A minibinder for 7,8-dihydroneopterin aldolase, one trial at a time

The target is 7,8-dihydroneopterin aldolase from Bacteroidota, and the binder is a small protein of 73 residues.

Target sequence: MITIELQQMVFYEHHGIYEEERRVMNSFEVNLSVSYMENNPVFERIADTISYVNLFKIVQEKMKEPVYLLEKICQGIILNIKHQYPTVSEIRISIYKLQAPIEHFVGKVGVTMHRSF

Starting binder sequence: GSEEERAEEDRLFDEILELLDELERAVRRSGDPDARRIYDRLFEIIEEKFDSGSIEDWREAIRFLRELLRELQ

Predicted structure:
Amino acid sequence: MITIELQQMVFYEHHGIYEEERRVMNSFEVNLSVSYMENNPVFERIADTISYVNLFKIVQEKMKEPVYLLEKICQGIILNIKHQYPTVSEIRISIYKLQAPIEHFVGKVGVTMHRSF
Amino acid sequence: GSEEERAEEDRLFDEILELLDELERAVRRSGDPDARRIYDRLFEIIEEKFDSGSIEDWREAIRFLRELLRELQ
Repeated sequence: MITIELQQMVFYEHHGIYEEERRVMNSFEVNLSVSYMENNPVFERIADTISYVNLFKIVQEKMKEPVYLLEKICQGIILNIKHQYPTVSEIRISIYKLQAPIEHFVGKVGVTMHRSF
Repeated sequence: GSEEERAEEDRLFDEILELLDELERAVRRSGDPDARRIYDRLFEIIEEKFDSGSIEDWREAIRFLRELLRELQ
């Protein structure tokens, strides 16, 4: 199994359930891993066609959509990756808010979503 | 939403993923360009409604996916 990783992608977007969160830009960190099987000559050619540039574009487009729960952004990214690359066997994505609106909290909060096919 | 609604949404998302994967394979096996066109259009509709759709919209999408899958089997 080979994994393509796009780690620590930073976006400045308007996401959150609170109205005041959606009025200002917040920093988000996205981590994406996409896995496929390599023990077939066809898979070696598939690895040449899975583009980390295109994976980044999928993430970028979904991150531009404000007002959504982070879980929904994760679901949309998974749905689009699996549709464009039907032979992927595993997708893992995490999205963190880097400025959590939680009193006295120092850290990041977010969601991780993982699916196998 | 409640915890029960969140759990139901997660289940429906997993079912949509499973049906789309199964349907894509069936469309690919058929070699039918009309089936491919219908599948791609259905995916566009599901994707457009995914962020804003209700649980009922997701259930309706599942019904359509199952119907198309039956037609290709």

Every structure and every verdict on binding given here was computed, and none was measured in an experiment.

Trial 1 introduces D21E + E24G, both on the binder's first helix. In terms of binding the target, the pair presumably makes the binder far inferior to the parent sequence, which stays unchanged. In the parent sequence, D21 forms a salt bridge with the target's K82 and also lies against it, while E24 rests against the target's P86. With both mutations in place, the model no longer settles on a position for either residue, so the new contacts cannot be read. Glycine has no side chain to offer P86, which may be part of the problem, but the two mutations are not separated.

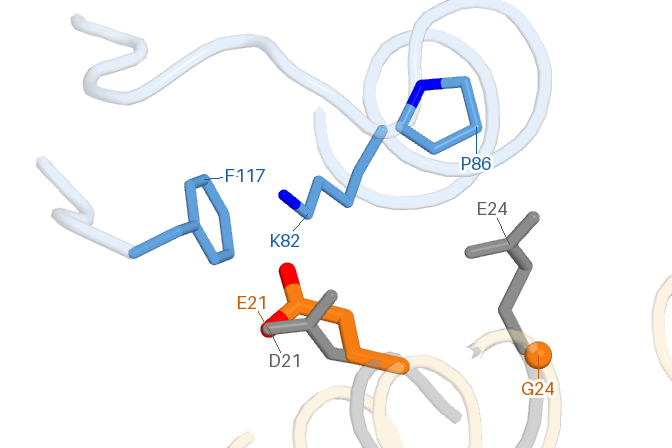
D21E + E24G laid onto the parent pose, with the old side chains gray, the new ones orange and the target's K82, P86 and F117 blue. In every panel, a dashed line is a polar contact in that particular model; only those that persist from model to model count as bonds in the text.

Trial 2 introduces E24L + D51Q, the first on helix 1 and the second on helix 2. It seems that this pair, when placed in the parent sequence, is favorable to predicted binding, and both mutations are carried forward. L24 now lies against the target's F43 and P86, where E24 met only P86. D51 had paired with the target's K62 but sat close to the like-charged E65; Q51 gives up the salt bridge and hydrogen-bonds to E65 instead. Elsewhere, W58 gains contact with the target's Q75, and D21 loses its packing against K82. A plausible reading is that leucine suits a greasy patch and that an uncharged side chain sits more easily beside E65, though the trial does not show how much each mutation contributes.

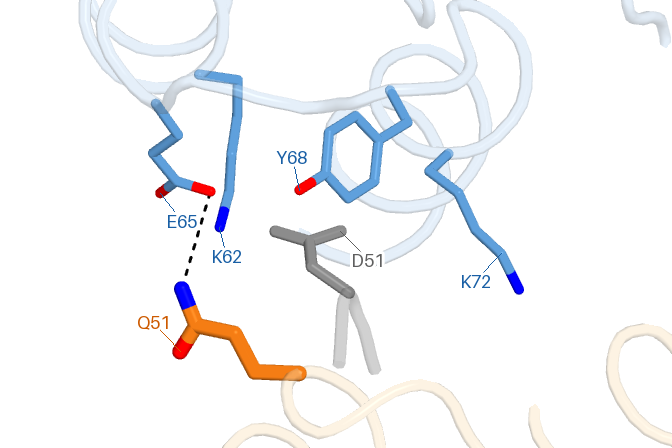
D51Q, with the target's K62, E65, Y68 and K72.

Trial 3 introduces D21E + R28Q, both on helix 1. The effect of this pair on computed binding, judged against the parent sequence, is a reduction, and neither mutation is kept. E21 preserves the salt bridge with the target's K82. The change at position 28 costs more: R28 hydrogen-bonds through its side chain to the backbone of the target's V42 and lies against the target's F43, whereas Q28 holds nothing steadily. D40 also loses a hydrogen bond to H83, and W58 its contact with Q75. The shorter glutamine probably cannot replace what arginine was doing here, but D21E may share the blame.

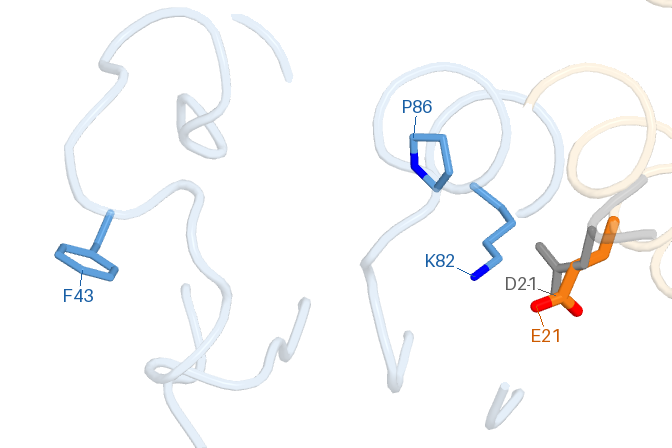
D21E, with the target's F43, K82 and P86.

Trial 4 introduces F13Y + F50Y, one on each of the first two helices. Against the target, the doubly mutated form is predicted to perform worse than the parent sequence, which is retained. F13 lies against the target's Q75, I78 and R115; Y13 keeps only Q75, adding a hydrogen bond to that residue's backbone. F50 touches Q75, G76 and L79; Y50 hydrogen-bonds to Q75 but loses G76. L17 also loses K82, and W58 loses Q75. The inference is that the polar hydroxyls gain less than the lost packing was worth, although the two positions are not tested apart.

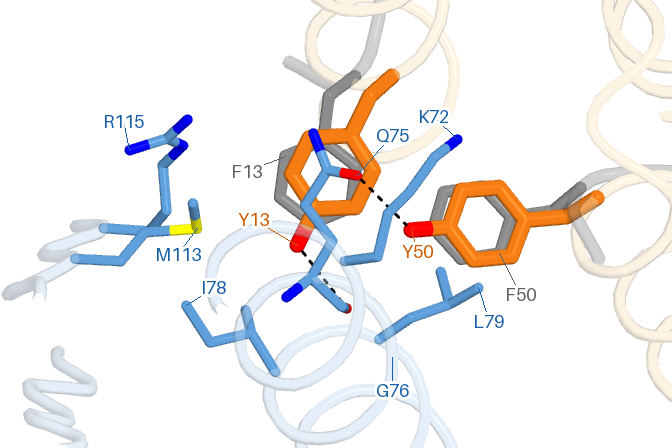
F13Y + F50Y, with the target's K72, Q75, G76, I78, L79, M113 and R115.

Trial 5 introduces R6K + E47R, the first near the start of helix 1 and the second on helix 2. In terms of binding the target, the pair presumably makes the binder inferior to the parent sequence, so both are dropped. At position 6 the contact improves, from R6 grazing the target's E71 to K6 forming a salt bridge with it. At position 47 it deteriorates: E47 holds K62 by a salt bridge and N80 by a hydrogen bond, while R47 only brushes N80. L24 and R28 both gain contact with the target's V42. Placing a positive charge near the positive K62 is the likelier fault, though the trial does not isolate it.

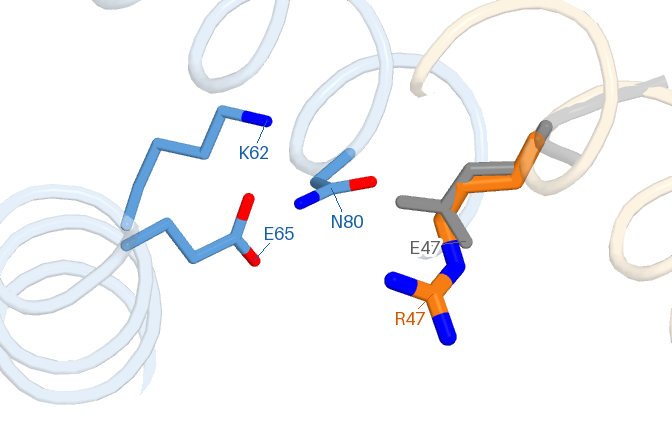
E47R, with the target's K62, E65 and N80.

Trial 6 introduces E9Q + D21V, both on helix 1. It seems that this pair, when placed in the parent sequence, is strongly unfavorable to predicted binding, and the parent sequence stands. E9 makes only a light contact with the target's K72, and Q9 makes none that lasts. V21 still lies against K82 but cannot form the salt bridge that D21 had. F50 gains a hydrogen bond from its backbone to K72, while W58 loses Q75. Both mutations remove a negative charge near a lysine, which probably hurts, but their shares cannot be told apart.

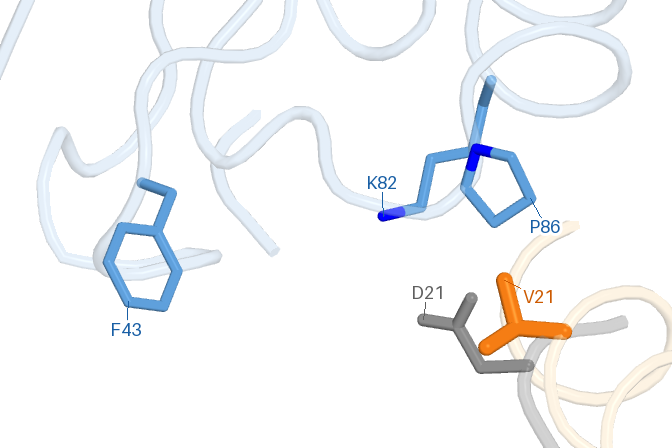
D21V, with the target's F43, K82 and P86.

Trial 7 introduces L20V alone, on helix 1. The effect of this mutation on computed binding, judged against the parent sequence, is an improvement, and V20 joins L24 and Q51 in the parent sequence. The direct change is small: L20 grazes the target's L79, and V20 grazes both L79 and K82. Next to it, D21 now lies against K82 and F117. Other changes run the opposite way, since F13 loses R115, F50 loses L79, D40 loses its hydrogen bond to H83, and D10 comes close to the like-charged E71. The smaller valine may let its neighbor D21 sit closer, but the contacts as a whole do not clearly account for the gain.

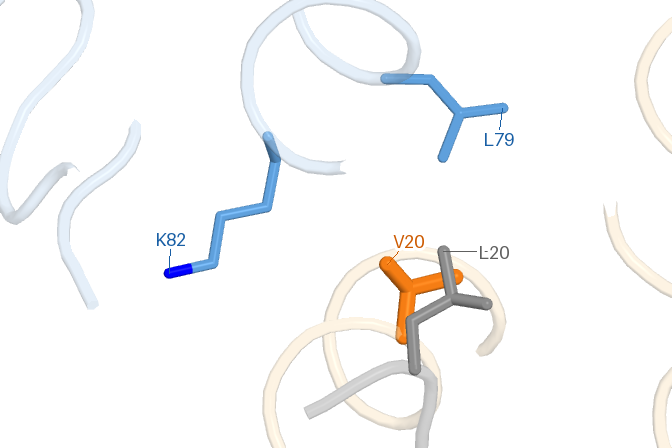
L20V, with the target's L79 and K82.

Trial 8 introduces Y39A + F50H, both on helix 2. Against the target, this form is predicted to perform far worse than the parent sequence, which is kept. Y39 both hydrogen-bonds to and lies against the target's H83; A39 touches the target's I17 instead. F50 lies against Q75 and G76; H50 only skims T112. The whole binder shifts on the target, so these are contacts in a different arrangement. Alanine is probably too small to replace tyrosine's hold on H83, but the effect of F50H cannot be separated from it.

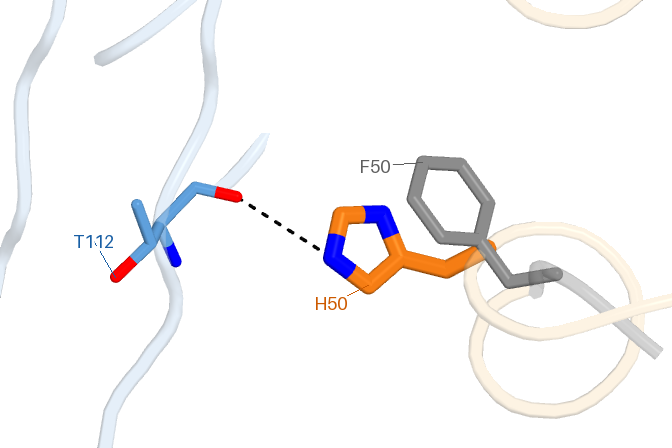
F50H, with the old binder laid onto the new pose and the target's T112 drawn.

Trial 9 introduces L17E alone, in the middle of helix 1. In terms of binding the target, the mutation presumably makes the binder far inferior to the parent sequence, and it is discarded. L17 has wide contact with the target, lying against I78, L79, K82, R115 and F117. For E17 the model finds no position it can trust. A charged side chain is likely a poor match for the greasy surface of I78, L79 and F117, even with K82 and R115 close by. Because nothing else is altered, the loss belongs to this mutation.

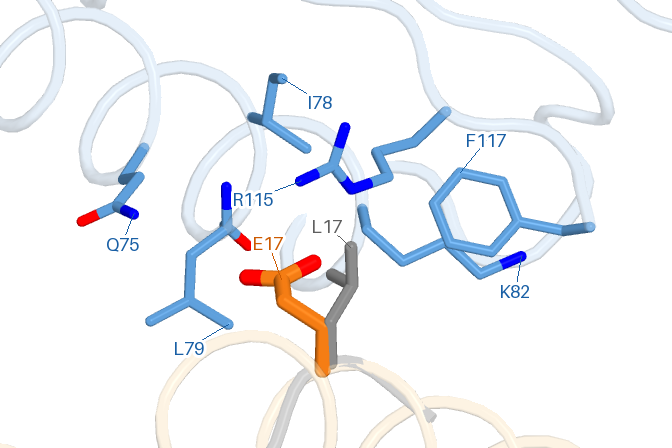
L17E laid onto the parent pose, with the target's Q75, I78, L79, K82, R115 and F117.

Trial 10 introduces R28Q + W58M, the first on helix 1 and the second on helix 3. It seems that this pair, when placed in the parent sequence, is favorable to predicted binding, so Q28 and M58 are carried forward with V20, L24 and Q51. Both positions lie at the margin. R28 now only brushes the target's T87, and Q28 holds nothing steadily; W58 and M58 alike graze K72. F50 gains packing against K72 and a backbone hydrogen bond to it, while D10 is no longer crowded by E71. R28Q also appeared in trial 3, where arginine had firmer contacts to lose. The direct contacts do not explain the gain, and neither mutation can claim it alone.

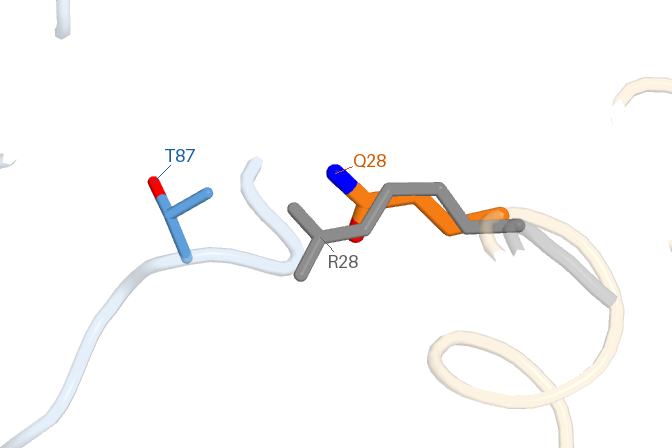
R28Q, with the target's T87.

Trial 11 introduces L24M + E47Y, on helices 1 and 2. The effect of this pair on computed binding, judged against the parent sequence, is a large reduction, and neither is kept. L24 lies against the target's K82 and P86; M24 keeps P86 only. E47 has a salt bridge with K62 and a hydrogen bond to N80, despite sitting near the like-charged E65. Y47 lies against K62 and G76 and hydrogen-bonds to E65, but the salt bridge and N80 are gone. Tyrosine carries no negative charge to pair with K62, which may matter most, though L24M could also contribute.

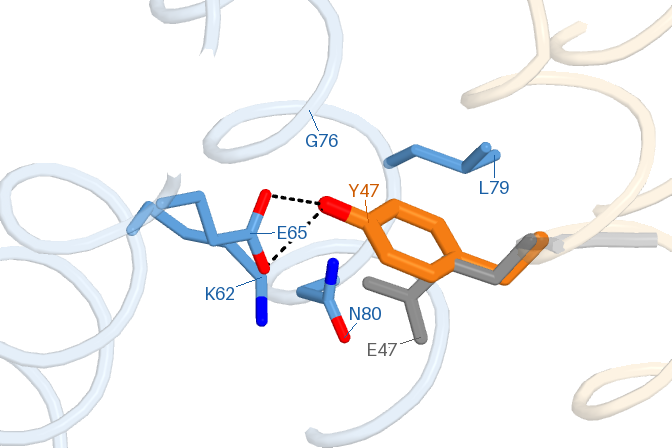
E47Y, with the target's K62, E65, G76, L79 and N80.

Trial 12 introduces L24G + Y39F, again on helices 1 and 2. Against the target, this form is predicted to perform far worse than the parent sequence, which is unchanged. L24 lies against the target's K82 and P86, whereas G24 just reaches P86. F39 still lies against H83 but has lost tyrosine's hydrogen bond to it. V20 and D40 pick up contacts with H83, while D10 loses a hydrogen bond to Q75, D21 loses F117 and F50 loses K72. Removing the leucine side chain probably leaves a gap, but the trial cannot weigh that against the missing hydroxyl at position 39.

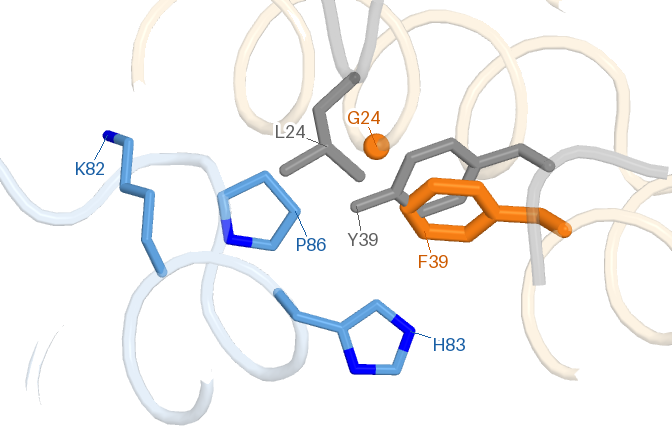
L24G + Y39F, with the target's K82, H83 and P86.

Trial 13 introduces Y39R + Q51H, both on helix 2. In terms of binding the target, the pair presumably makes the binder far inferior to the parent sequence, and both are rejected. Y39 hydrogen-bonds to and lies against the target's H83; R39 only skims H83 and P86. Q51 hydrogen-bonds to E65, and H51 merely lies against it. F13 regains R115 and the backbone of G53 hydrogen-bonds to K72, but D10 loses Q75 and L17 loses K82. Arginine lacks the aromatic ring that tyrosine sets against H83, a likely but unproven cause.

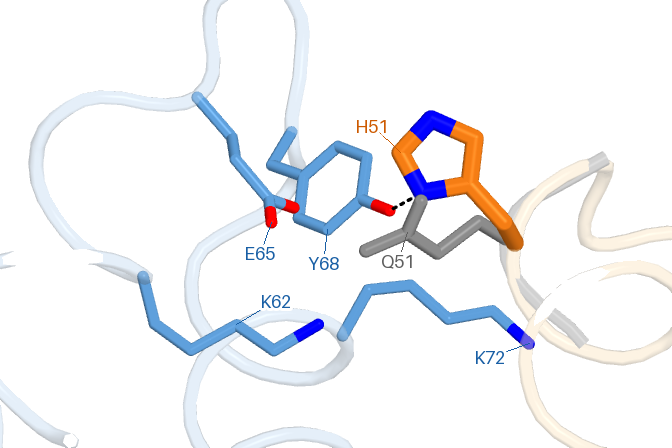
Q51H, with the target's K62, E65, Y68 and K72.

Trial 14 introduces L24F alone, toward the end of helix 1. It seems that this mutation, when placed in the parent sequence, is strongly unfavorable to predicted binding, so L24 remains. L24 lies against the target's K82 and P86, while F24 has no placement the model trusts. Both side chains are greasy, so polarity cannot be the reason; the greater bulk of phenylalanine may be. With no second mutation, the loss can be assigned to this one.

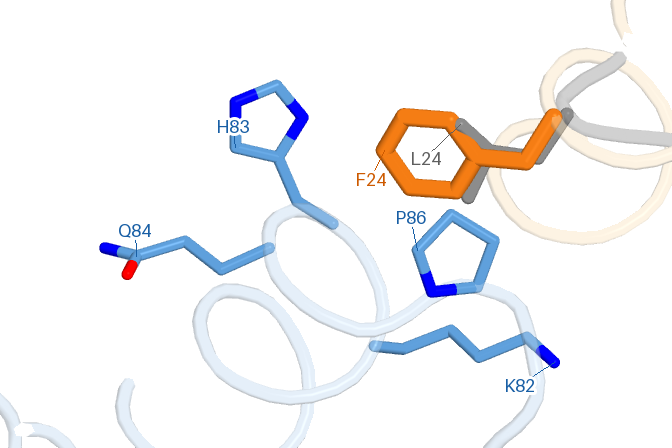
L24F laid onto the parent pose, with the target's K82, H83, Q84 and P86.

Trial 15 introduces L17M + Y39H, on helices 1 and 2. The effect of this pair on computed binding, judged against the parent sequence, is a large reduction, and the parent sequence holds. L17 covers the target's I78, L79, K82, R115 and F117, and Y39 holds H83 by packing and a hydrogen bond. Neither M17 nor H39 is placed reliably by the model. Methionine is also greasy, so its different shape may be at fault, but the change at position 39 could equally be responsible.

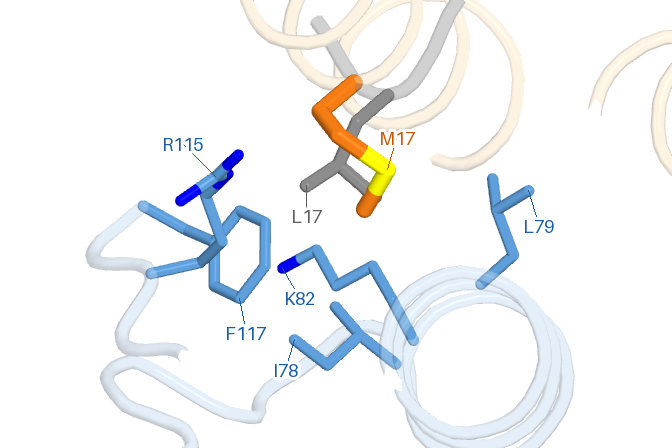
L17M, with the target's I78, L79, K82, R115 and F117.

Trial 16 introduces D14N + L17F, one helical turn apart on helix 1. Against the target, this form is predicted to perform far worse than the parent sequence, and both mutations are dropped. D14 forms a salt bridge with the target's R115, which L17 also touches along with I78, L79, K82 and F117. The model gives no dependable position for N14 or F17. Asparagine has no charge with which to pair R115, so a loss there is expected, but the bulkier F17 may be just as harmful.

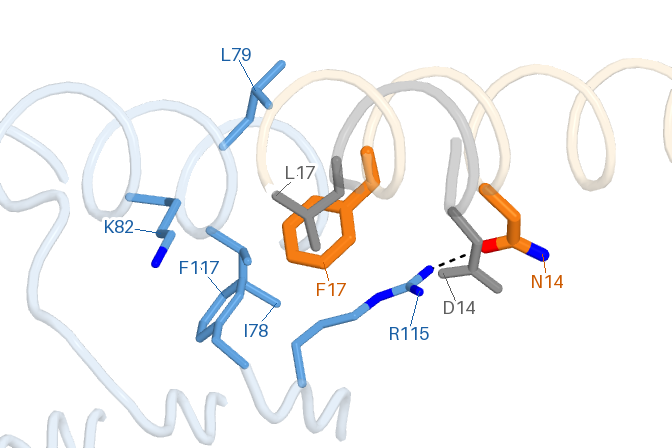
D14N + L17F, with the target's I78, L79, K82, R115 and F117.

Trial 17 introduces L17V + F43Y, on helices 1 and 2. In terms of binding the target, the pair presumably makes the binder far inferior to the parent sequence, which is kept. V17 reaches only the target's F117, losing I78, L79, K82 and R115. Binder residue Y43 keeps L79 and H83 and gains hydrogen bonds to N80, including one to its backbone. F13 regains R115, but D10 loses Q75 and F50 loses K72. The shorter valine is the more visible weakness, though F43Y is not cleared.

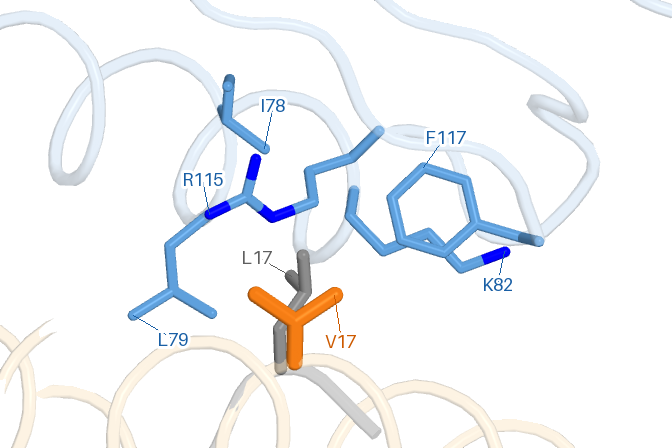
L17V, with the target's I78, L79, K82, R115 and F117.

Trial 18 introduces F13L + D40M, on helices 1 and 2. It seems that this pair, when placed in the parent sequence, is strongly unfavorable to predicted binding, and neither is adopted. F13 lies against the target's Q75 and I78, and D40 grazes H83. The model cannot place L13 or M40 with confidence. Leucine is greasy but lacks phenylalanine's flat ring, which may count here; D40M remains a possible cause too.

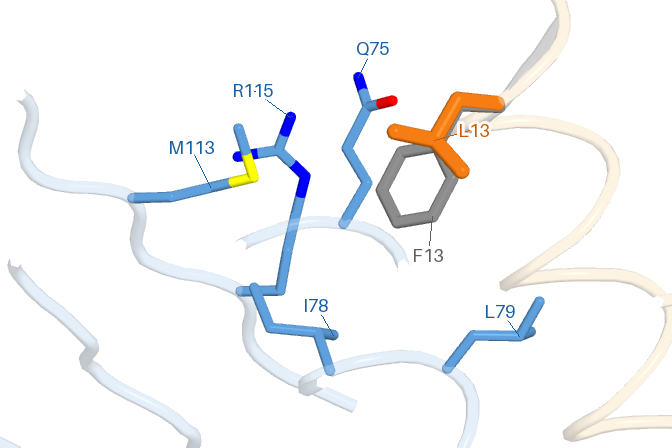
F13L laid onto the parent pose, with the target's Q75, I78, L79, M113 and R115.

Trial 19 introduces D21W + F43G, on helices 1 and 2. The effect of this pair on computed binding, judged against the parent sequence, is a large reduction, so neither is kept. D21 holds the target's K82 by a salt bridge and lies against K82 and F117; W21 only brushes K82 and P86. Binder residue F43 lies against L79, N80 and H83, while G43 just meets H83. F13, Y39 and L42 gain contacts, but D10 loses Q75 and L17 loses K82. One mutation removes a charge and the other a large side chain, and either loss could plausibly account for the result.

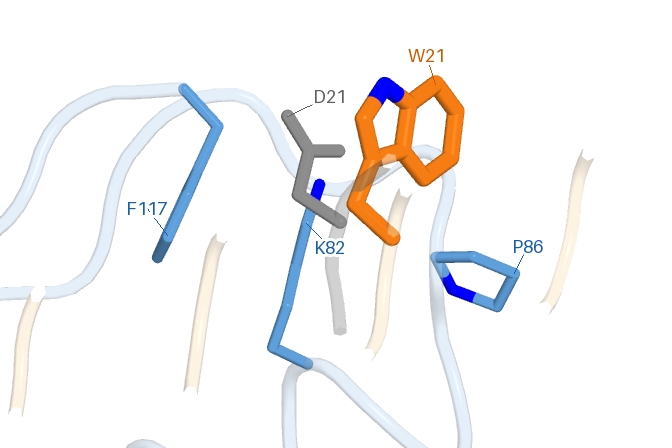
D21W, with the target's K82, P86 and F117.

The best design overall is therefore the parent sequence set in trial 10. It carries L20V, E24L, R28Q, D51Q and W58M, and is predicted to bind far better than the starting binder.

Final binder sequence: GSEEERAEEDRLFDEILELVDELLRAVQRSGDPDARRIYDRLFEIIEEKFQSGSIEDMREAIRFLRELLRELQ

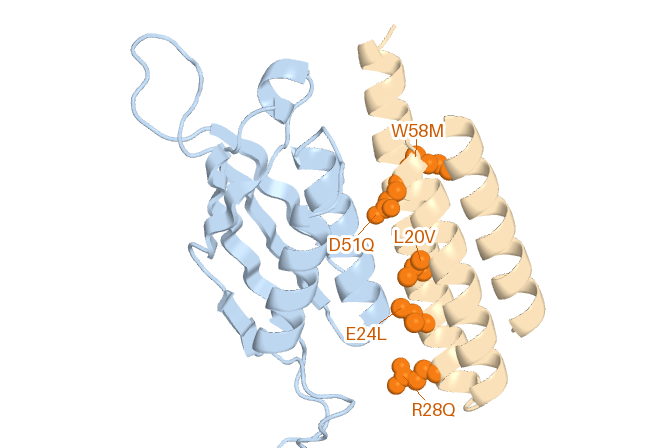
The whole final complex, with the target pale blue, the binder pale orange and the side chains that differ from the start shown as orange spheres.

What this target wants, according to the predictions, is a greasy core with matched charges around it. Binder position 17 is the center: leucine is favored against I78, L79 and F117. Glutamate fails there on its own, and methionine, phenylalanine and valine all fail in pairs. Position 24 favors leucine beside K82 and P86. Phenylalanine fails there alone, while glycine and methionine appear only in losing pairs. Valine at position 20 is favored by a single-mutation trial, although its contacts are slight.

Phenylalanine is the favored choice at positions 13, 43 and 50, and tyrosine at position 39, where it meets H83 with both its ring and a hydrogen bond. Every replacement tried at these four positions lowers the prediction, but always alongside a second mutation, so the preference is consistent rather than proven.

The charged positions call for acids facing the target's basic residues: D14 toward R115, D21 toward K82 and E47 toward K62. Neutral or basic substitutes there come only in losing pairs. Even glutamate at position 21, which can keep the salt bridge, does no better. Beside E65, glutamine at position 51 is the best choice seen, again without a trial of its own. Positions 28 and 58 lie at the edge and tolerate Q28 and M58 together, but R28Q also belongs to a losing pair, so its value may depend on its surroundings.

The predictions advise against placing charge in the greasy center, trimming its large side chains, or assuming that any greasy residue will do. They also caution that a new hydrogen bond or salt bridge does not guarantee a better binder, since several losing variants gained one.